A binder for a bacterial response regulator, worked through one mutant at a time

The target is a two-component system response regulator from Micromonosporaceae, a member of a family that commonly turns signals into changes in gene expression. The binder is a 64-residue miniprotein. Nobody has measured binding here: the structures and the effects described are both output of computational prediction.

Target sequence: MSVLVVESHPLLRGGLEALLSANDDMTVIAAVSGIEQALHAIPLSPPDVVVFGIDERVHEVSGALARLLAVGGGQRVVILGPDDHPGHAESLLQQGARAYLPKDVSHGYLTSVIREMCREDERVFISAYPSAIPSLTRSGTRVLSNREREVIVLVAQAMSNAQIARKLSITKGTVKRHLHNIFAKLNAVSRIDAVNKARALMMIAATIRLDL
Starting design: LPPPKREVSPEEAERIARAIFRANGSPYAENPPPDLRVSRHPQPRDEDDPDSDLITLEFKPPRR

Predicted structure:
Amino acid sequence: MSVLVVESHPLLRGGLEALLSANDDMTVIAAVSGIEQALHAIPLSPPDVVVFGIDERVHEVSGALARLLAVGGGQRVVILGPDDHPGHAESLLQQGARAYLPKDVSHGYLTSVIREMCREDERVFISAYPSAIPSLTRSGTRVLSNREREVIVLVAQAMSNAQIARKLSITKGTVKRHLHNIFAKLNAVSRIDAVNKARALMMIAATIRLDL
Amino acid sequence: LPPPKREVSPEEAERIARAIFRANGSPYAENPPPDLRVSRHPQPRDEDDPDSDLITLEFKPPRR
Repeated sequence: MSVLVVESHPLLRGGLEALLSANDDMTVIAAVSGIEQALHAIPLSPPDVVVFGIDERVHEVSGALARLLAVGGGQRVVILGPDDHPGHAESLLQQGARAYLPKDVSHGYLTSVIREMCREDERVFISAYPSAIPSLTRSGTRVLSNREREVIVLVAQAMSNAQIARKLSITKGTVKRHLHNIFAKLNAVSRIDAVNKARALMMIAATIRLDL
Repeated sequence: LPPPKREVSPEEAERIARAIFRANGSPYAENPPPDLRVSRHPQPRDEDDPDSDLITLEFKPPRR
């Protein structure tokens, strides 16, 4: 199947192209930075799937999605976007998008969704992390996830968000999401405050585990 | 190969679906679609932390 990648972030765009191209059943026909380039590319070589990375407001995304669907006459569009913004996925799926997934999903998961939507034309997909939905977090508001622990440890080493993103092979936007959740869970007012509270919390959790 | 899945009880599936639909402002929070599938996918390096699982809702939307 042929895939068009639309992603404004150069490292994520190159990463998506490389990882999708590693699958024998997928060919990335182009990887472009924006909607205008996508609209020019689609008529020349119509893809089976468009992977559309967003980091913009929903209003601009809704207009861009409408143009993508109109130019190809029913392209299968997978949106990679923010995982914690209410209302976005439903409206975009009603417009004709086939999936709304977080940008930091595993590439194995992304490829499995692409394959499934090409096999079943009627189903749509919404994916989310429970850590972005507080009513789904395990036990109480002060438990950090494994990824959040990795992030706060690197913050404690004075790494920037960009350095953390490179170290963990995630986007800077994803690092900001983890930090937002960490600050909320710890009721922290600064990076230094968050580090101090996280250190105390992880010491307490380690003590509880040893009492088994 | 499909990504690994964690077992989800029908009661947990209903709770998860309601929470995700509500967070997205969906009317499905009150009236879930009839062919809804809920899956829970452990993430690499976070397999022992259910709060890091990826949750997926699959369904057939109404044609309206």

How does the starting design sit? Its second strand, residues 54 to 60, lies along the target strand 123 to 128, pairing backbone to backbone through Ile55, Leu57 and Phe59. Leu54 packs among Pro102, Val105, Tyr109 and Tyr129 of the target, and Glu58 forms a salt bridge with target Arg123. The binder's helix rests Ile16, Ala19 and Ile20 on target Leu136, while its loop from 43 to 51 runs past target Arg147. This is the first working design, and each mutant is compared with the working design of its moment.

1. Problem. Would Gln43→His/Leu54→Phe/Ile55→Gln be considered an affinity-maturing change? Solution. No, it is predicted to erode affinity. In strand 2, Phe54 keeps Val105, Tyr109 and Tyr129 of the target but loses Pro102, Ser127 and Ala128. Gln55 keeps its backbone pairing with Ala128 and trades Pro130 for Leu136. In the loop, His43 adds Arg177 to Tyr129. New salt bridges elsewhere do not rescue the mutant; perhaps polar Gln55 suits these nonpolar neighbors poorly. The starting design stays.

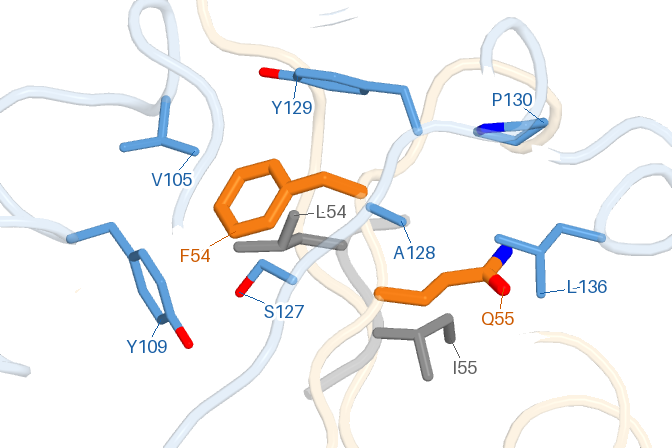
Leu54→Phe and Ile55→Gln, old side chains gray and new ones orange, near target residues Tyr109, Tyr129, Pro130 and Leu136 in blue. The close-ups each come from a single predicted structure, whose polar contacts are dashed; the description keeps to bonds found in a majority of the models.

2. Problem. Is Asp46→Thr/Phe59→Ile harmful or helpful to the complex with the target? Solution. Harmful, and by a large margin in the prediction. Loop residue Asp46 hydrogen-bonds to the backbone of target Arg147; Thr46 has only a faint contact with His178. In strand 2, Ile59 keeps the backbone pairing with Val124, but the side-chain packing on Val124 and Ile126 is gone. Losing the aromatic ring may matter, though the two replacements are not separated. The working design is unchanged.

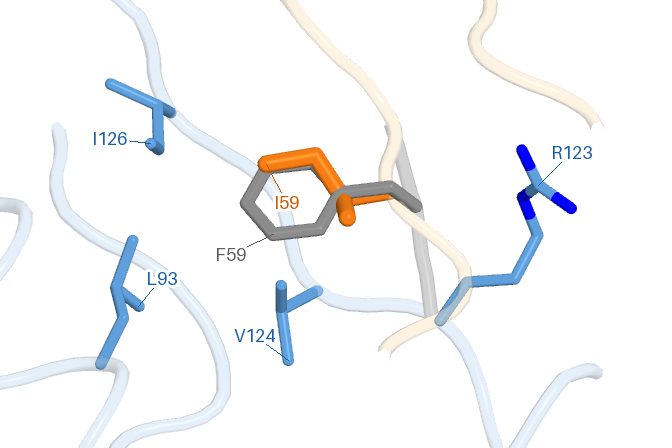
Phe59→Ile, with target residues Leu93, Arg123, Val124 and Ile126.

3. Problem. Does Asn24→Leu/Gln43→Gly make the binder–target association less stable? Solution. Yes, the association is modelled as less stable. At the end of the helix, Asn24 only grazes the target around Pro86 to Ala89, and Leu24 packs on Pro86 and Ile126. That looks like a gain, yet Gly43 has no side chain to hold Tyr129, and Pro3 loses Ser112. Neighboring Pro44 takes up Tyr129, so the contacts do not fully explain the drop. Neither replacement is kept.

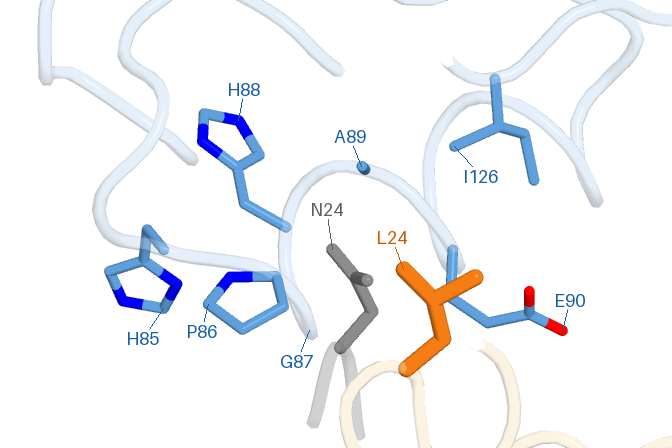
Asn24→Leu, with target residues Pro86, Ala89, Glu90 and Ile126 among those drawn.

4. Problem. Is the Arg45→Asp/Phe59→Tyr/Pro61→Tyr variant a stronger or weaker binder than the working design? Solution. Stronger, according to the prediction. In the loop, Arg45 sits near target Arg147, like charge facing like; Asp45 instead hydrogen-bonds to Thr171 and Thr174. Tyr59 repeats the contacts of Phe59. Just past the strand, Pro61 touches only Val124, whereas Tyr61 also packs on Leu93 and Gln94, hydrogen-bonds to Glu90 and pairs by backbone with Glu122. Relief of the charge clash and the larger surface of Tyr61 plausibly contribute, in unknown shares. All three replacements carry forward.

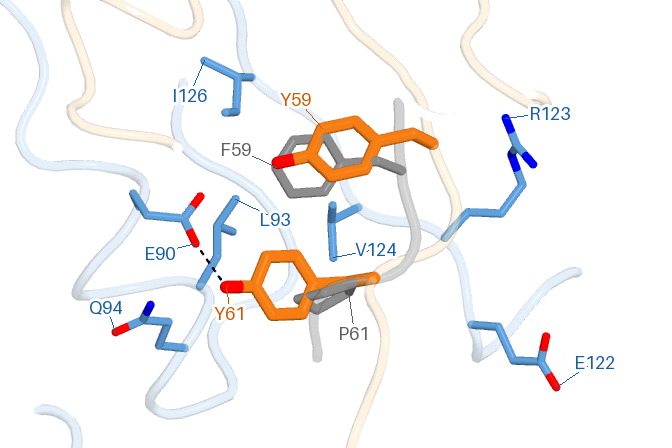
Phe59→Tyr and Pro61→Tyr, with target residues Glu90, Leu93, Gln94, Glu122 and Val124 among those drawn.

5. Problem. Rate Asn24→Ile/His41→Tyr: helps, hurts, or neutral? Solution. Helps, by the model's estimate. Asn24 now hydrogen-bonds to the backbone of target Ala89; Ile24 gives that up and packs on Pro86, Ala89 and Glu90. In strand 1, Tyr41 rests on target Tyr109, just as His41 does. A nonpolar side chain may suit Pro86 and Ala89 better than an amide, but the credit cannot be divided between the two positions. Both replacements join the working design.

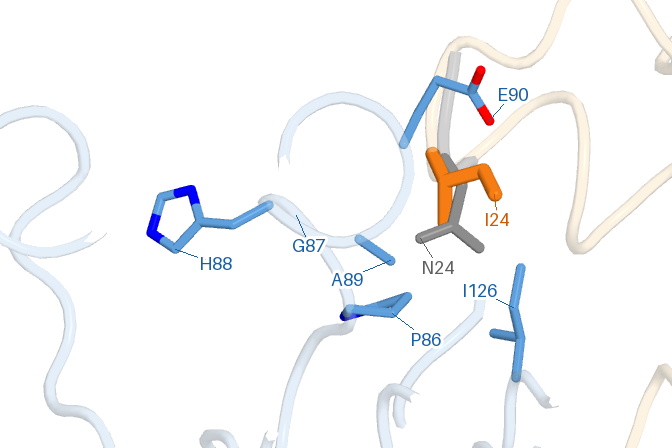
Asn24→Ile, with target residues Pro86, Ala89 and Glu90 among those drawn.

6. Problem. In terms of binding, is the Leu1→Ile/Asp51→His/Tyr59→Asp variant an improvement or a regression over the working design? Solution. A regression, and a large one as predicted: the model no longer places the binder with confidence, so there are no new contacts to read. Leu1 has no steady contact to lose. Asp51, in the loop, has a salt bridge with target Lys185, and Tyr59 packs on Val124 and Ile126. A charged Asp59 would sit badly against those two nonpolar residues, a likely but unisolated cause. The working design stands.

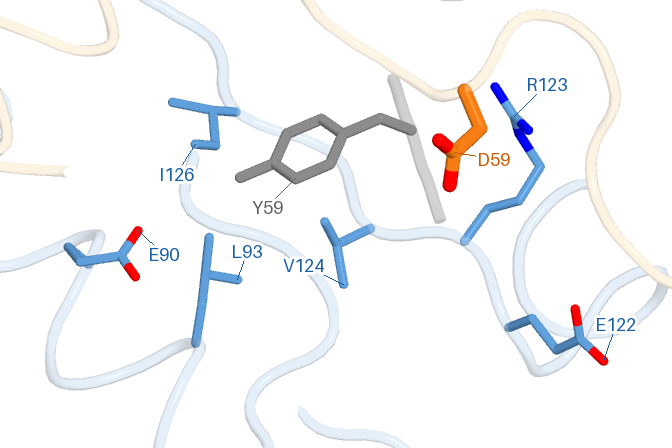
Tyr59→Asp laid onto the earlier design's pose, with target residues Leu93, Val124 and Ile126 among those drawn.

7. Problem. Would Ser52→Met/Thr56→Ala/Lys60→Arg be considered an affinity-maturing change? Solution. No, predicted affinity stays flat. Met52, in the loop, gains packing on target Arg177 and His178. In strand 2, Ala56 still packs on Tyr109 but loses the hydrogen bonds to Tyr109 and Ser127. Arg60 keeps the salt bridge with Glu122, as expected when one positive charge replaces another. Gains and losses may simply offset. Nothing is carried forward.

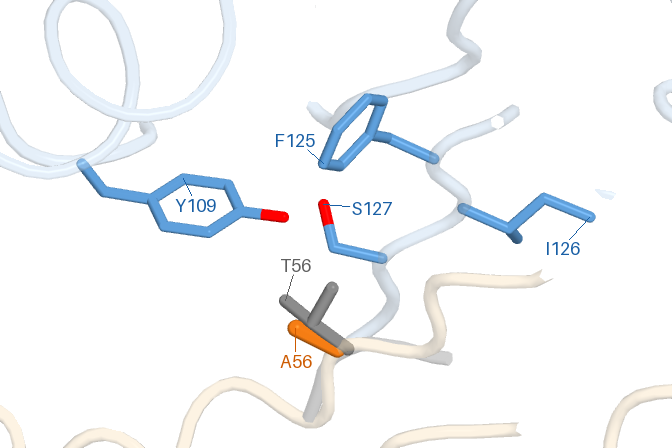
Thr56→Ala, with target residues Tyr109, Phe125, Ile126 and Ser127.

8. Problem. Is Tyr41→Leu/Ile55→Glu/Tyr59→Ala harmful or helpful to the complex with the target? Solution. Harmful, with a large predicted loss and no confident placement of the binder. The working design has Tyr41 on target Tyr109, Ile55 on Pro130, and Tyr59 on Val124 and Ile126. The mutant removes two aromatic rings and puts a charge at 55, beside nonpolar Pro130. Any of these could be to blame, and the combination does not say which. The working design remains.

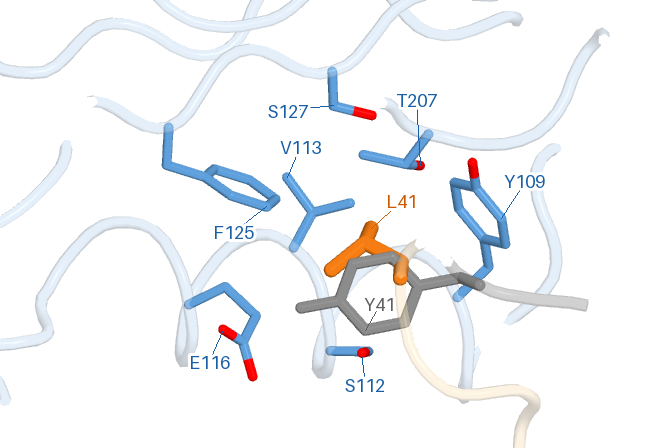
Tyr41→Leu, with target residues Tyr109, Ser112, Val113 and Phe125 among those drawn.

9. Problem. Does Ile16→Arg/Arg37→Tyr/Asp45→Tyr make the binder–target association less stable? Solution. Yes, less stable in the prediction. On the helix, Arg16 still lies on target Leu136. In strand 1, Arg37 sits near Arg123, an unfavorable pairing, but Tyr37 finds no steady contact at all. In the loop, Tyr45 keeps Ile170 and gives up every hydrogen bond to Thr171 and Thr174. Losing those polar contacts is a reasonable suspect, though not a proven one. All three positions revert.

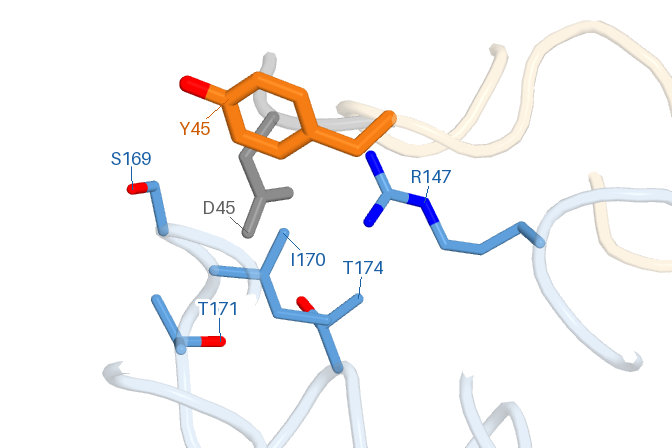
Asp45→Tyr, with target residues Arg147, Ile170, Thr171 and Thr174 among those drawn.

10. Problem. Is the Arg37→Tyr/Asp49→Lys/Ile55→Lys variant a stronger or weaker binder than the working design? Solution. Weaker, and by a large predicted margin; again the binder has no reliable placement. Asp49, in the loop, hydrogen-bonds to target His178, and Ile55 in strand 2 packs on Pro130 while pairing with Ala128. Lys55 brings a charge to a nonpolar spot, which may be costly, but Lys49 also reverses a charge and the effects are entangled. The working design is kept.

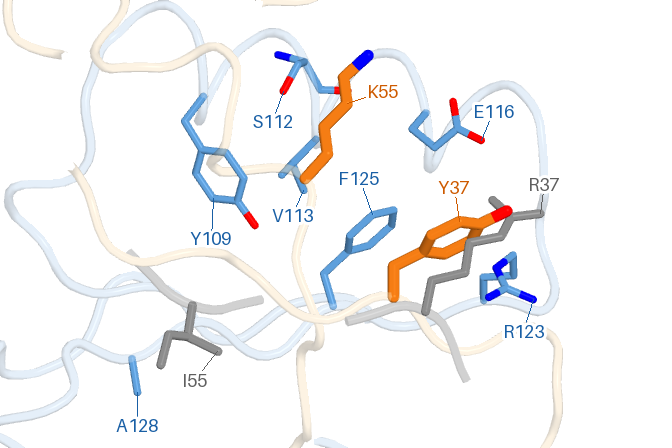
Arg37→Tyr and Ile55→Lys laid onto the earlier design's pose, with target residues Tyr109, Arg123, Phe125 and Ala128 among those drawn.

11. Problem. Rate Ile20→Ser/Tyr59→Leu: helps, hurts, or neutral? Solution. Hurts, in the model's judgment. On the helix, Ile20 packs on target Ile133, and small, polar Ser20 scarcely reaches it. In strand 2, Leu59 retains the backbone pairing with Val124 but not the packing on Val124 and Ile126. Tyr61 also loses its packing on Glu90. Both replacements shed nonpolar contact, so the loss is understandable but shared. Neither is adopted.

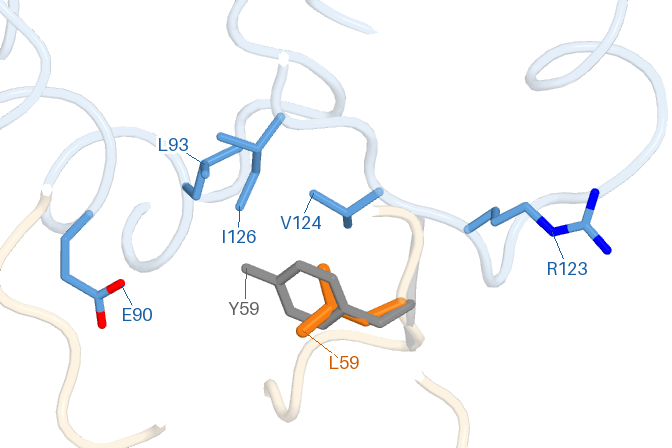
Tyr59→Leu, with target residues Glu90, Leu93, Val124 and Ile126 among those drawn.

12. Problem. In terms of binding, is the Thr56→Trp/Arg63→Asp variant an improvement or a regression over the working design? Solution. A regression, as computed. Trp56 packs on Tyr109, Val113 and Phe125 of the target but drops the hydrogen bonds to Tyr109 and Ser127. Near the chain's end, Arg63 hydrogen-bonds to the backbone of Leu93 and Ala97; Asp63 has no steady contact, and Arg64 only partly takes over. The loss of Arg63's reach may weigh here, but Trp56 is not cleared. The working design holds.

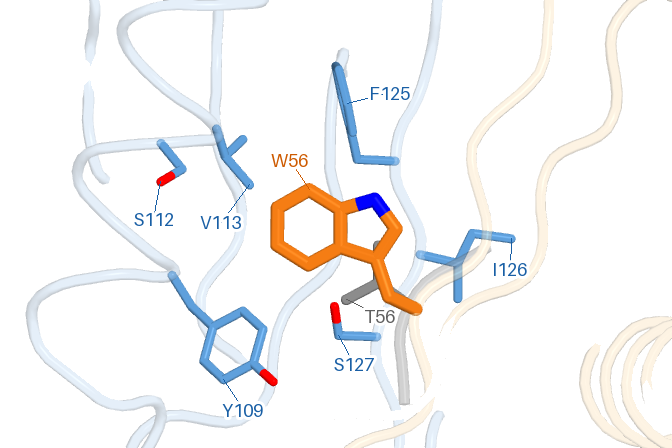
Thr56→Trp, with target residues Tyr109, Val113, Phe125 and Ser127 among those drawn.

13. Problem. Would Ile16→Met/Ala19→Leu be considered an affinity-maturing change? Solution. No, affinity is expected to stay flat. Both positions are on the helix. Met16 packs on target Leu136 as Ile16 does, and the larger Leu19 adds Ser135 to Leu136. Ile55, meanwhile, loses its packing on Pro130. One nonpolar side chain standing in for another plausibly changes little. The replacements are not carried forward.

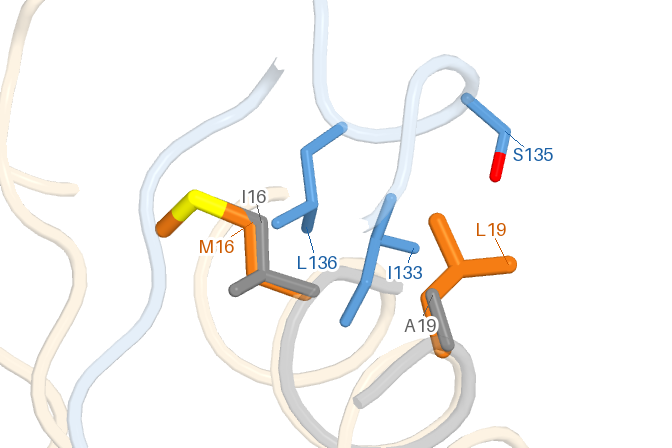
Ile16→Met and Ala19→Leu, with target residues Ile133, Ser135 and Leu136.

14. Problem. Is Ile55→Phe/Glu58→Tyr harmful or helpful to the complex with the target? Solution. Neither; the prediction is roughly neutral. In strand 2, Phe55 keeps the pairing with Ala128 and the packing on Pro130, and adds Leu136. Tyr58 gives up the salt bridge with Arg123 but still packs on it, and hydrogen-bonds to Glu116, which Glu58 faces with like charge. Easing that repulsion may pay for the lost salt bridge. The working design does not change.

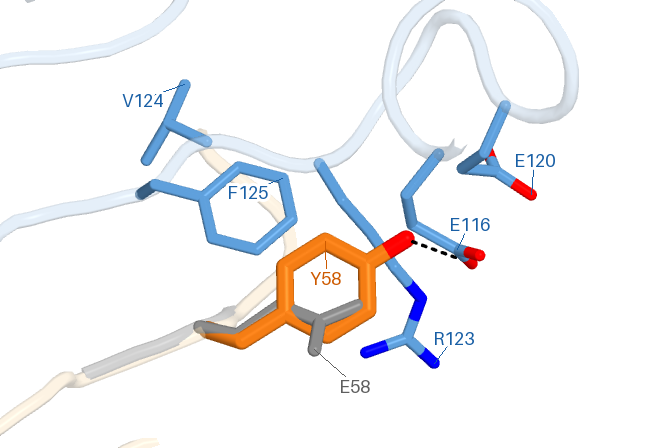
Glu58→Tyr, with target residues Glu116, Glu120, Arg123, Val124 and Phe125.

15. Problem. Does Ile20→Ala/Ile24→Asn/Tyr61→Pro make the binder–target association less stable? Solution. Yes, less stable as modelled. On the helix, Ala20 scarcely meets target Ile133, and Asn24 retains Pro86 but loses Ala89 and Glu90. Pro61 returns to touching Val124 alone, without Glu90, Leu93, Gln94 or the backbone pairing with Glu122. Less side-chain surface at all three positions is a fair explanation, with no way to rank them. The working design stays.

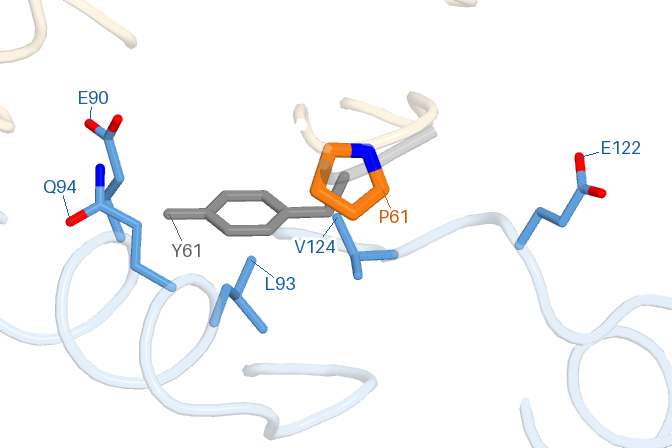
Tyr61→Pro, with target residues Glu90, Leu93, Gln94, Glu122 and Val124.

16. Problem. Is the Asp35→Asn/Arg37→Lys variant a stronger or weaker binder than the working design? Solution. Neither; it is predicted to be about on par. Asp35, in the loop before strand 1, has a salt bridge with target Arg123, and its backbone hydrogen-bonds there too; Asn35 hardly makes contact. Lys37 keeps the positive charge of Arg37 and also stays at the margin of Arg123. Glu58 still holds Arg123, which may be why the loss goes unnoticed. Neither replacement is taken up.

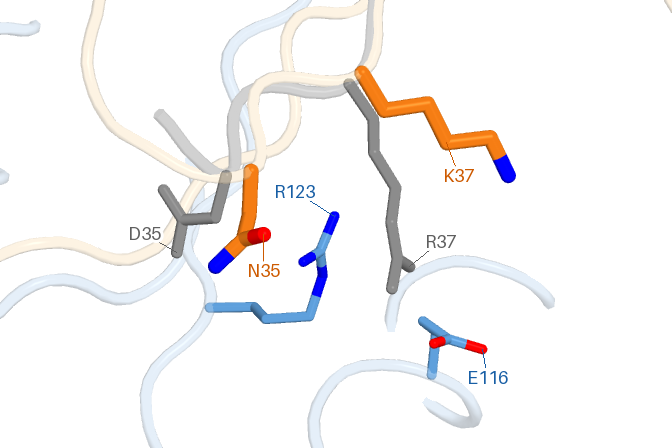
Asp35→Asn and Arg37→Lys, with target residues Glu116 and Arg123.

The best design overall is therefore the one reached with mutant 5. It carries Asn24→Ile, His41→Tyr, Arg45→Asp, Phe59→Tyr and Pro61→Tyr, and is predicted to bind better than the starting design.

Final design: LPPPKREVSPEEAERIARAIFRAIGSPYAENPPPDLRVSRYPQPDDEDDPDSDLITLEYKYPRR

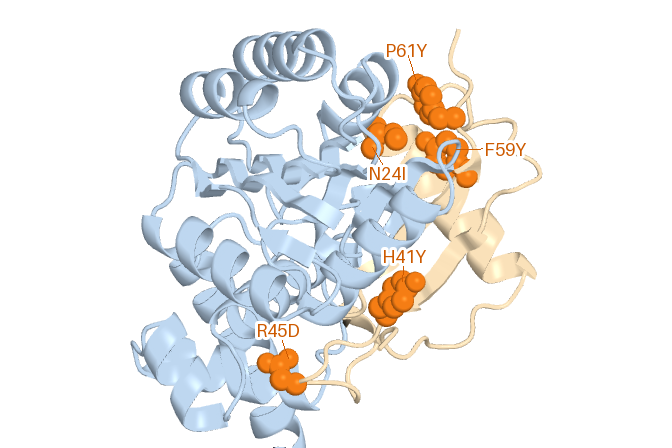
The whole final complex, target pale blue and binder pale orange, with the side chains that differ from the start as orange spheres.

What, then, does this target want from a binder? The predictions favor a strand paired with target residues 124 to 128, carrying an aromatic side chain at 59 to pack on Val124 and Ile126. Phe and Tyr both serve there, while every mutant with Ile, Leu, Ala or Asp fares worse, always in company with other replacements. Position 55 favors a nonpolar side chain, Ile or Phe; mutants with Gln, Glu or Lys all lose ground. Position 61 favors Tyr over Pro, and position 24 seems to favor Ile over Asn, though neither is tested alone.

On the helix, nonpolar side chains at 16, 19 and 20 suit Ile133 and Leu136, and 16 and 19 tolerate a change of nonpolar shape. In the loop, Asp45 suits Thr171 and Thr174 better than Arg or Tyr appears to, and acidic residues at 49 and 51 fit the nearby His178 and Lys185. Positions 35, 56 and 58 are more forgiving: Asn, Ala and Tyr respectively cost nothing noticeable, though Trp at 56 comes with a loss. What the predictions advise against is charge at 55 or 59, and trimming the side chains that cover the target's nonpolar patches.